# Minibinder mutations against a sponge thioredoxin

The target was thioredoxin from Amphimedon queenslandica.

Target sequence: MFITARRDEYDIKDDADFKKRVLENKKPVVVDFHAVWCGPCRDLAPKLSKIVNSRDNKVDLAKVNIDHHQELAVNYGVAAVPTVMLMKDGKMITSFLGLISDKEIEDFVPKE

Starting binder sequence: DEEERFEARFFRLMRRYANRVLRIARRKGKRKEAIRQRIRFDKRAYGMVSEFYEDDEEAADFFEEFRDKFEDKLEEFLELIENN

Predicted structure:
């Protein structure tokens, strides 16, 4: 079986999945906390996806639906969406809330 | 009609639910609980909207209008989160 898509972008399925793919990841991970009812989230997602994809598999994008993963959102203090966090070595390095400019998103996502 | 009846029932139920969960969220030192109640409130509201509207886009559009009209209660949650 061939995997035809990059593994650098994924939907988090549960807490164990978040631990394995985000907290224990050796690469930096951009975590996008979102909800289907959130208009700005829908505008942000393709921009994040494009930029992360341009990093040549050096950064992952983990998408967390807060309606499906309420305790995860609570534990990270996510009170509003979209909230995007940069995670490295199991720790939150920085974050932003809401829709920001394309340049700010580009600067947020690690190049290496 | 059906939409008007849904809207009337929806706002009545959500206002009662908001008052109930805000009482829970007001307890001092309970920032995580205030966040949890806000997420549960939004999830319950969207769940009702998505059961009524078949199309996800219509449901999301109504939900955004709901959030605008319910701004007072949503701001109360935000204040509790920031002050707990």
């Amino acid at each position: 079986m061939f995997i035809t898509a990059r593994r650098d972008e994924y939907d988090i399925k549960d807490d164990a999945d978040f631990k394995k793919r985000v907290l224990e990841n050796k690469k930096p991970v951009v975590v996008d906390f979102h909800a289907v009812w959130c208009g700005p989230c829908r505008d942000l997602a393709p921009k994040l996806s494009k930029i992360v994809n341009s990093r040549d598999n050096k950064v992952d994008l983990a998408k967390v639906n807060i309606d499906h993963h309420q305790e995860l959102a609570v534990n990270y203090g996510v009170a509003a969406v979209p909230t995007v966090m940069l995670m490295k070595d199991g720790k939150m390095i920085t974050s932003f809330l809401g829709l920001i400019s394309d340049k700010e998103i580009e600067d947020f996502v690690p190049k290496e | 009609d059906e939409e008007e009846r849904f809207e009337a029932r929806f706002f009545r139920l959500m206002r009662r639910y908001a008052n109930r969960v805000l009482r829970i969220a007001r307890r001092k030192g309970k920032r995580k609980e205030a966040i949890r109640q806000r997420i549960r409130f939004d999830k319950r509201a969207y769940g009702m909207v998505s059961e009524f509207y078949e199309d996800d886009e219509e449901a999301a559009d109504f939900f955004e209008e709901f959030r605008d009209k319910f701004e007072d209660k949503l701001e109360e949650f935000l204040e509790l989160i920031e002050n707990n």

Every structure and outcome described here was computed, so all statements about binding are predictions rather than measurements.

## Around target W37 and Q70

Round 1 introduced E64I, which was predicted to be deleterious. In the parent sequence, E64 on the binder's helix 3 formed a hydrogen bond to the backbone of target G39 and a salt bridge with target R42. Isoleucine can do neither, and it found no lasting contact of its own.

The binder also shifted. Its R38 gained a backbone hydrogen bond and packing with target A79, and its I39 moved from target Q70 to W37, while its I35 lost target A79 and its R36 stopped packing on target V74. The acidic side chain probably helped hold the starting pose in place.

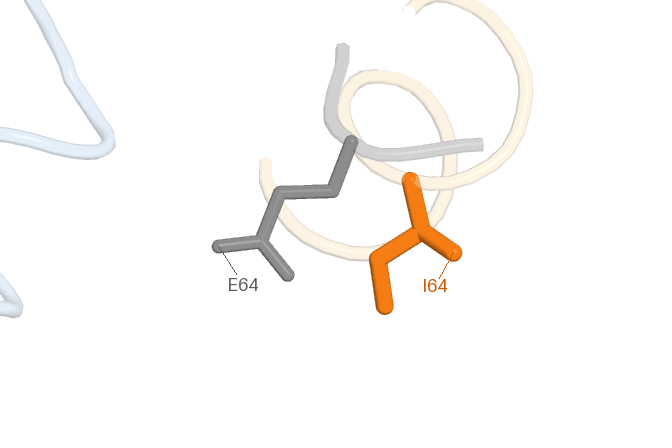
E64I with the old binder laid onto the new pose, the old side chain in gray and the new one in orange; target residues, blue in these close-ups, are too distant to appear here. In every panel, a dashed line is a polar contact in that particular model; the discussion ignores those that don't recur across predictions.

Y46N, in round 2, underperformed by a wide margin in silico. Y46 on the binder's helix 2 had rested against V36 and W37 in a target loop, whereas the smaller, polar asparagine reached only W37. The pose moved, and although binder K43 picked up packing with W37, it lost its hydrogen bond to the backbone of target D67. Binder I39 came away from target Q70, and binder F63 from W37. A broad aromatic ring seemed to suit this nonpolar patch much better than a short amide.

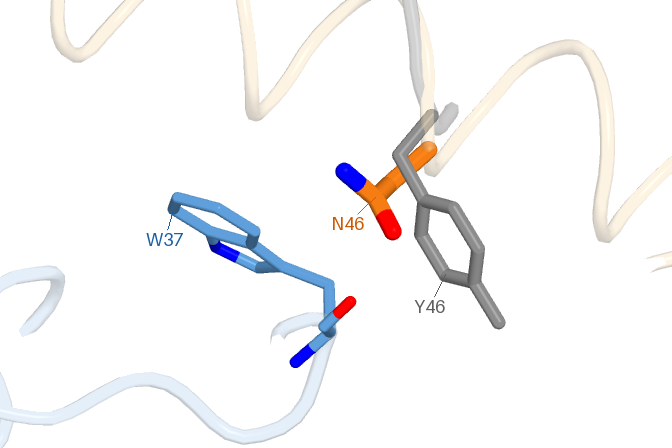
Y46N beside target W37, with the old binder laid onto the new pose.

In round 3, I39R/D42I/A60L was computed to be strongly unfavorable. On helix 2 of the parent, I39 had packed against target Q70 and D42 against target W37, while A60 on helix 3 only grazed target V36, W37 and R42. The variant could not be placed reliably on the target, so its contacts could not be read. A long, charged arginine may have fitted poorly where isoleucine had been, but this round could not separate the three mutations.

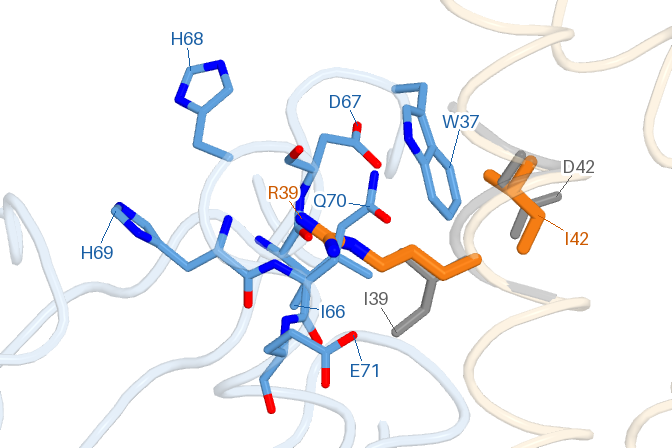
I39R and D42I with the variant laid onto the parent's pose, near target W37, I66, D67 and Q70.

Round 4 tested R40Y and found it neutral in silico. R40, on the binder's helix 2, had only brushed target Q70, and tyrosine made no consistent contact. The position appeared too peripheral for an exchange of charge for an aromatic ring to matter, and the parent was kept.

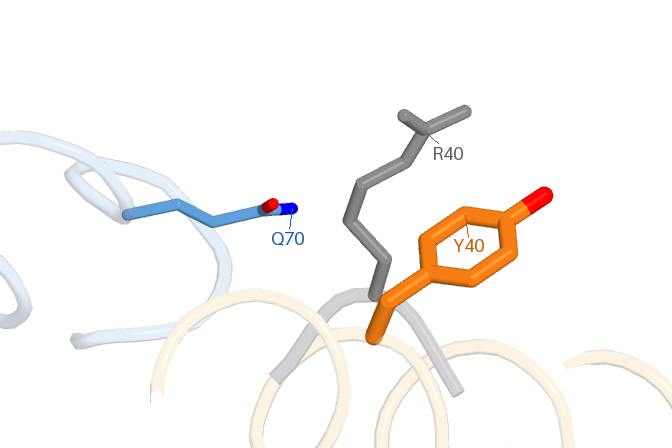
R40Y beside target Q70.

R40M/Y46I/F63W was predicted to be highly deleterious in round 5, and it yielded no dependable pose. Besides changing the peripheral position 40, it altered two aromatic binder residues that had lain against target W37: Y46 on helix 2 and F63 on helix 3. Given round 2, the loss of the tyrosine ring was a plausible cause, although the bulkier tryptophan could also have contributed.

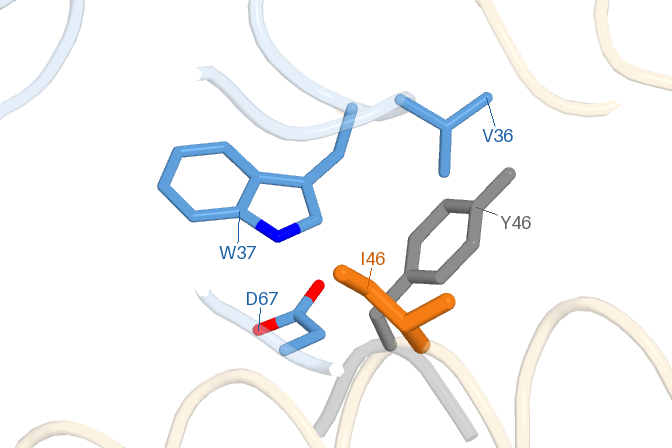
Y46I with the variant laid onto the parent's pose, near target V36, W37 and D67.

The round 6 variant, D42L/Y46V/E64T, greatly underperformed the parent sequence in silico. It replaced binder D42 and Y46, both of which had packed on target W37, along with E64, the partner of target G39 and R42. No trustworthy complex emerged to show what the new side chains did. Valine covers much less surface than tyrosine and threonine cannot form a salt bridge, so several losses may have added up.

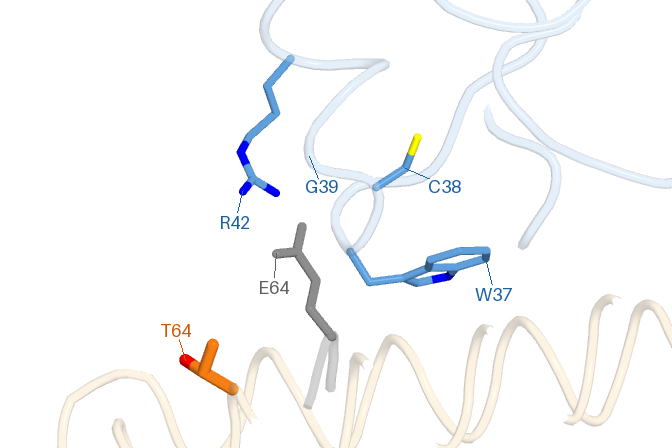
E64T with the variant laid onto the parent's pose, near target W37, C38, G39 and R42.

## Helix 2 along target D67 to A80

For round 7, the mutations were K28P/K43A/R67S, and the result was computed to be unfavorable. Position 28, in a binder loop, had no stable contact as either lysine or proline. K43 on helix 2 had packed against target D67 and hydrogen-bonded to its backbone, but alanine only skimmed target D67 and W37. On helix 3, serine lost the packing that binder R67 had made with W37.

A new hydrogen bond from binder R40 to target Q70 did not make up the difference. Shortening two long interface side chains was the likeliest explanation, though an effect of proline on the loop could not be excluded.

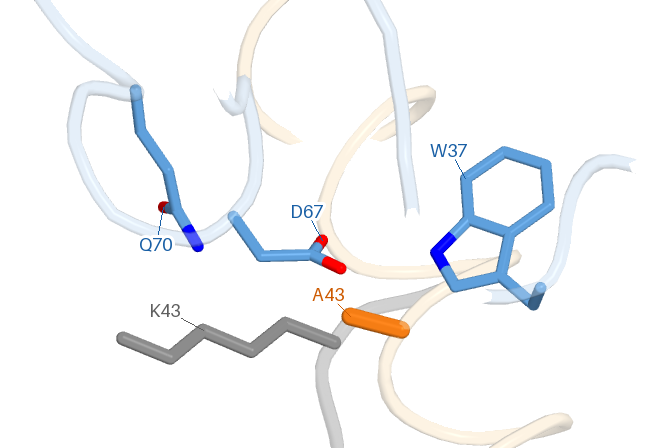
K43A among target W37, D67 and Q70.

K32S underperformed in silico in round 8. K32, on the binder's helix 2, had packed against V74 on a target helix, and serine hardly reached that residue. No other contact changed. Lysine carries its charge at the end of a long hydrocarbon chain, and that chain was probably what made it useful beside a valine.

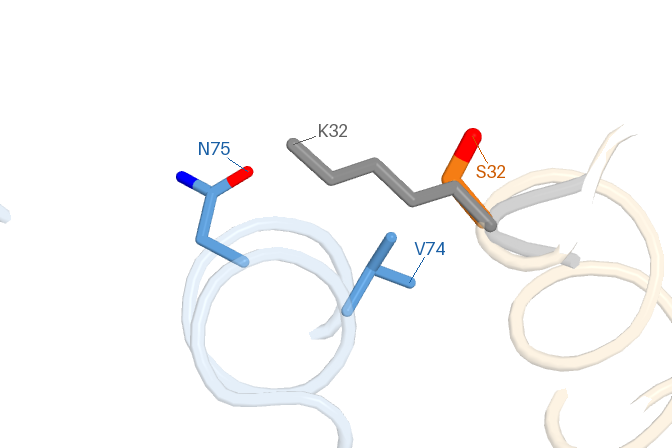
K32S beside target V74 and N75.

Round 9 combined R38Y/R40K/A60G, with a predicted effect that was neutral. On helix 2, tyrosine at position 38 packed against target A79 and A80, where arginine had only grazed A79. Binder K40 and G60 lost the faint contacts of their predecessors.

The pose shifted as well. Binder I39 gained target A79, and binder K43 traded its backbone hydrogen bond with target D67 for a salt bridge to the same residue, while also packing on target W37. Binder R36 lost its packing with target V74, and binder F63 lost W37. Gains and losses may have cancelled, and none of these mutations was carried forward.

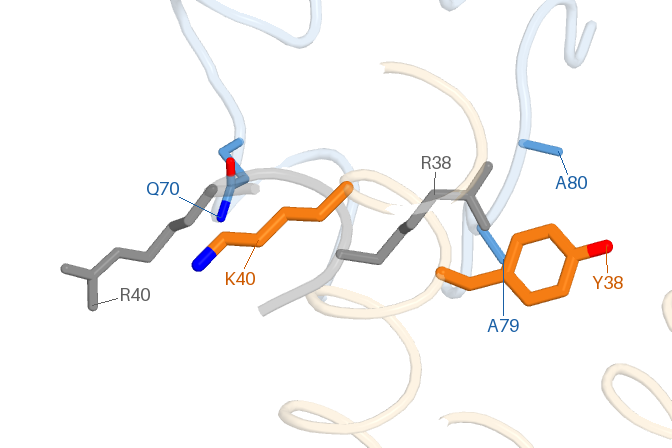
R38Y and R40K near target Q70, A79 and A80.

In round 10, K43A/E51D/E57Q was predicted to be deleterious. Binder positions 51, on helix 2, and 57, on helix 3, made no persistent target contact before or after. At position 43, alanine again gave up the hydrogen bond and packing with target D67, leaving only a marginal touch. K43A was never tested alone, but it was the one mutation shared with round 7 and the only one here that changed a contact, which suggested that the lysine mattered.

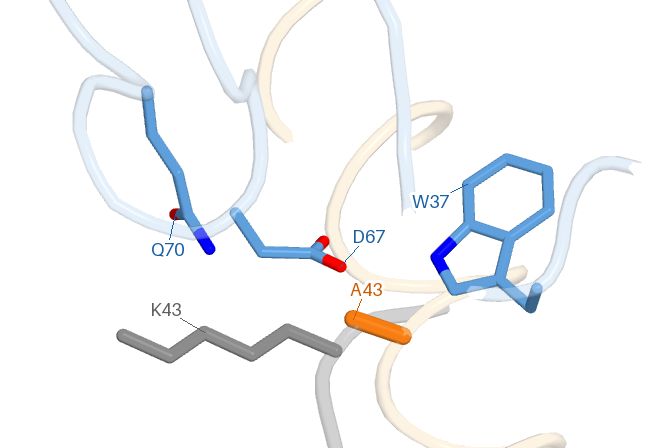
K43A with target W37, D67 and Q70 around it.

R38L/I39Y/R67F, tried in round 11, was computed to be very unfavorable. In the parent, binder R38 had lightly touched target A79, binder I39 had packed on target Q70, and binder R67 had packed on target W37. The variant had no credible docked arrangement. Tyrosine may have been too large for position 39, as arginine may have been in round 3, but the accompanying mutations left that uncertain.

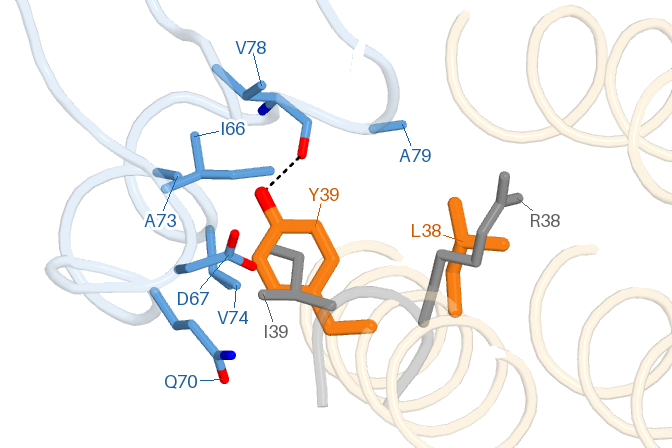
I39Y and R38L with target residues including I66, Q70, V74 and A79.

Round 12 made the conservative mutation I39V, which underperformed the parent sequence in silico. Valine still packed against target Q70, so the contacts did not explain the decline. It is one carbon smaller than isoleucine and may have filled the space less completely. Together with rounds 3 and 11, this hinted that binder position 39 needed a close fit in size and shape.

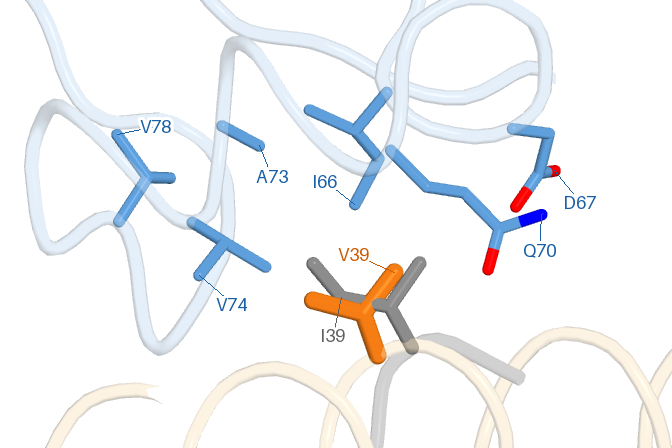
I39V near target I66, D67, Q70, A73, V74 and V78.

## The target W37 loop and the binder's periphery

A60L on its own, in round 13, outperformed the parent sequence by a wide margin in silico. Alanine on the binder's helix 3 had been at the very limit of contact with target V36, W37 and R42, whereas leucine packed against W37. The larger nonpolar side chain probably filled space that alanine had left open beside the indole ring.

The same mutation had been present in round 3, which implied that I39R, D42I or both had masked its benefit there. The A60L variant became the parent sequence.

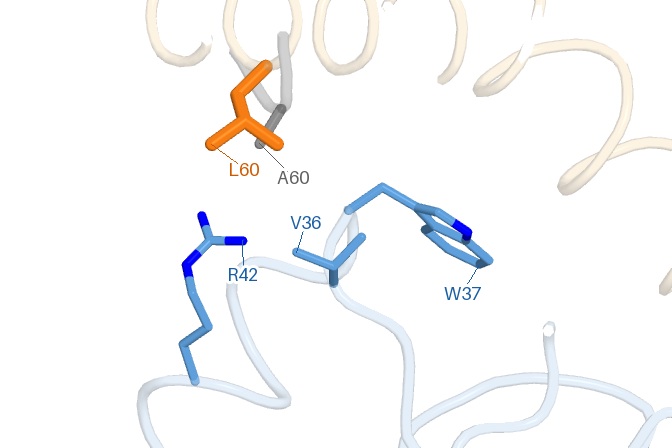
A60L beside target V36, W37 and R42.

Round 14 added Y46I to the new parent and was predicted to be severely deleterious. Binder Y46 had still been packing on target V36 and W37, and with isoleucine in its place no reliable pose was found, even with L60 present. This isolated one of the mutations from round 5. Asparagine and isoleucine had now each fared badly alone, and valine had done so in combination. Hydrophobicity alone was apparently insufficient, and the reach and flat face of tyrosine were probably what counted.

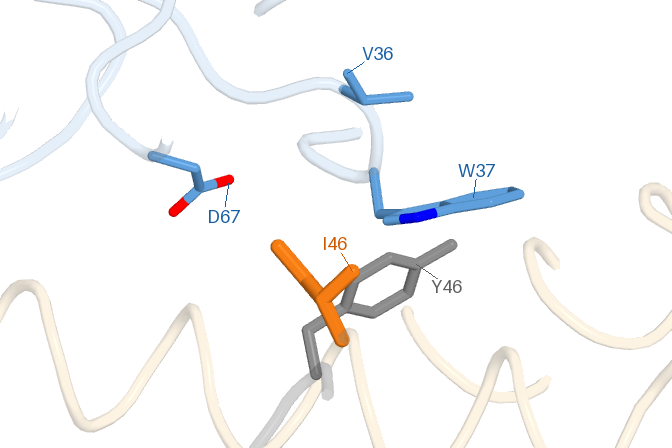
Y46I near target V36, W37 and D67.

The computed effect of E2D in round 15 was neutral. Position 2, on the binder's helix 1, had no steady contact with the target as either residue. The mutation preserved the negative charge, and it was not retained.

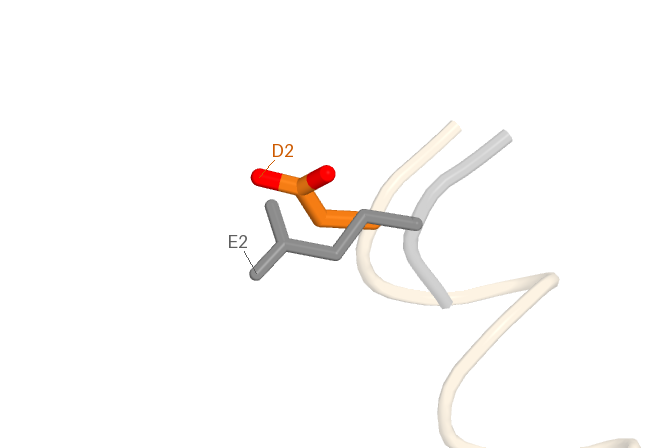
E2D, with no target residue near enough to be drawn.

## Helix 3 from target V36 to A80

In round 16, D56E/E64D/L74K was predicted to be beneficial. All three positions lay on the binder's helix 3, and none had a consistent target contact in the parent. That included E64, which in the A60L background no longer held the hydrogen bond and salt bridge of the starting design. After mutation, binder E56 grazed target V36, binder D64 lightly touched target W37, G39 and R42, and binder K74 remained out of contact. Elsewhere on the helix, L78 began packing against target A80.

These modest changes did not clearly explain the gain, and no single mutation could be credited. The helix may have settled a little differently against the target. Unlike the isoleucine and threonine tried earlier, D64 kept a negative charge near target R42. All three mutations entered the parent sequence.

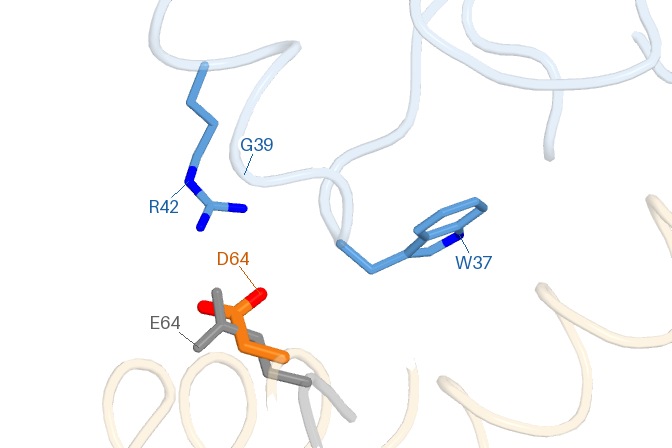
E64D near target W37, G39 and R42.

F63W was computed to be unfavorable in round 17. Like phenylalanine, tryptophan at binder position 63 packed against target W37, and it added a hydrogen bond to that residue's backbone. Binder F77 also gained packing with target A79, but binder R67 lost its contact with W37. The larger ring may have crowded out the arginine, which sat one helical turn away. An added hydrogen bond therefore did not guarantee a better prediction, and F63 stayed.

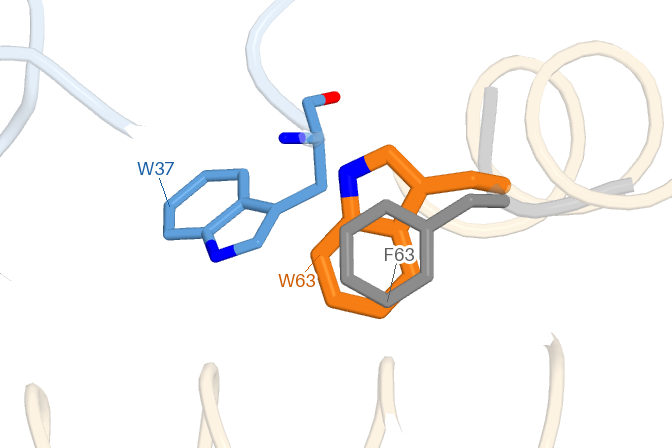
F63W against target W37.

Round 18 tested I81V, which was predicted to be neutral. I81, near the end of the binder's helix 3, had packed against target A79, and valine only just reached it. Binder F77 picked up packing with A79, possibly compensating for the loss. The parent sequence was left unchanged.

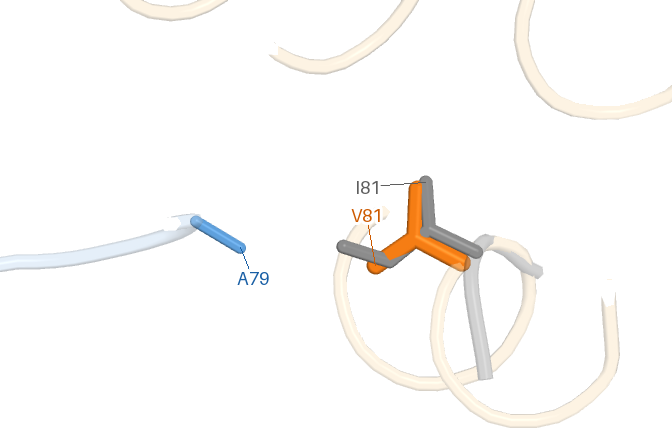
I81V beside target A79.

## The resulting complex

The best design was the round 16 variant, carrying D56E/A60L/E64D/L74K. It far outperformed the starting design in silico, and its interface was predicted with confidence.

Final binder sequence: DEEERFEARFFRLMRRYANRVLRIARRKGKRKEAIRQRIRFDKRAYGMVSEFYEDEEEALDFFDEFRDKFEDKKEEFLELIENN

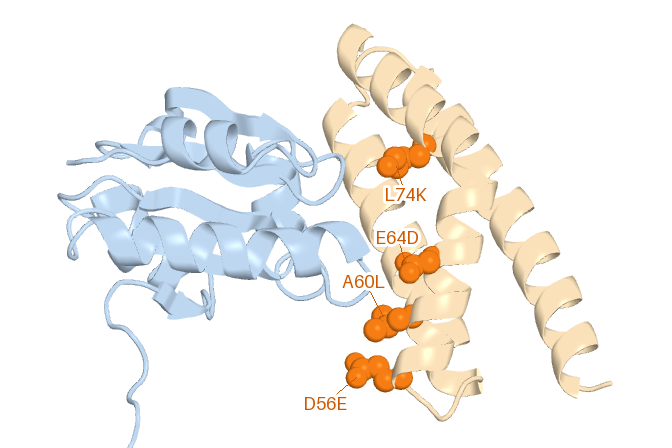
The whole final complex, with the target in pale blue, the binder in pale orange and the side chains that differ from the start as orange spheres.

## What the predictions favor against this target

The predictions favored close packing around target W37, supplied in the final model by binder D42, Y46, F63 and R67. Tyrosine at position 46, which also covered target V36, was preferred to every replacement tried, and phenylalanine was preferred to tryptophan at 63. Leucine at 60 gave the clearest computed gain, packing on W37 when introduced and on target R42 in the final model. An acidic residue at 64 appeared preferable, although the final design had no salt bridge there.

Along helix 2, the models favored a long side chain at 32 against target V74, isoleucine at 39 against target I66 and Q70, and probably lysine at 43 to reach the backbone of target D67. Binder I35 packed on target V74, G77 and A79, and binder R36 formed a salt bridge with target E71, but neither was mutated, so their importance remained untested. Binder L78 and I81 covered the target loop at A79 and A80, with valine tolerated at 81. Binder positions 2 and 40 were indifferent to the single mutations tried.

The predictions argued against removing the ring at binder position 46, enlarging the one at 63, and shortening the side chains at 32, 39 or, less certainly, 43. Bulky residues at 39 and nonpolar replacements for D42 also warranted caution, although they were seen only in combinations.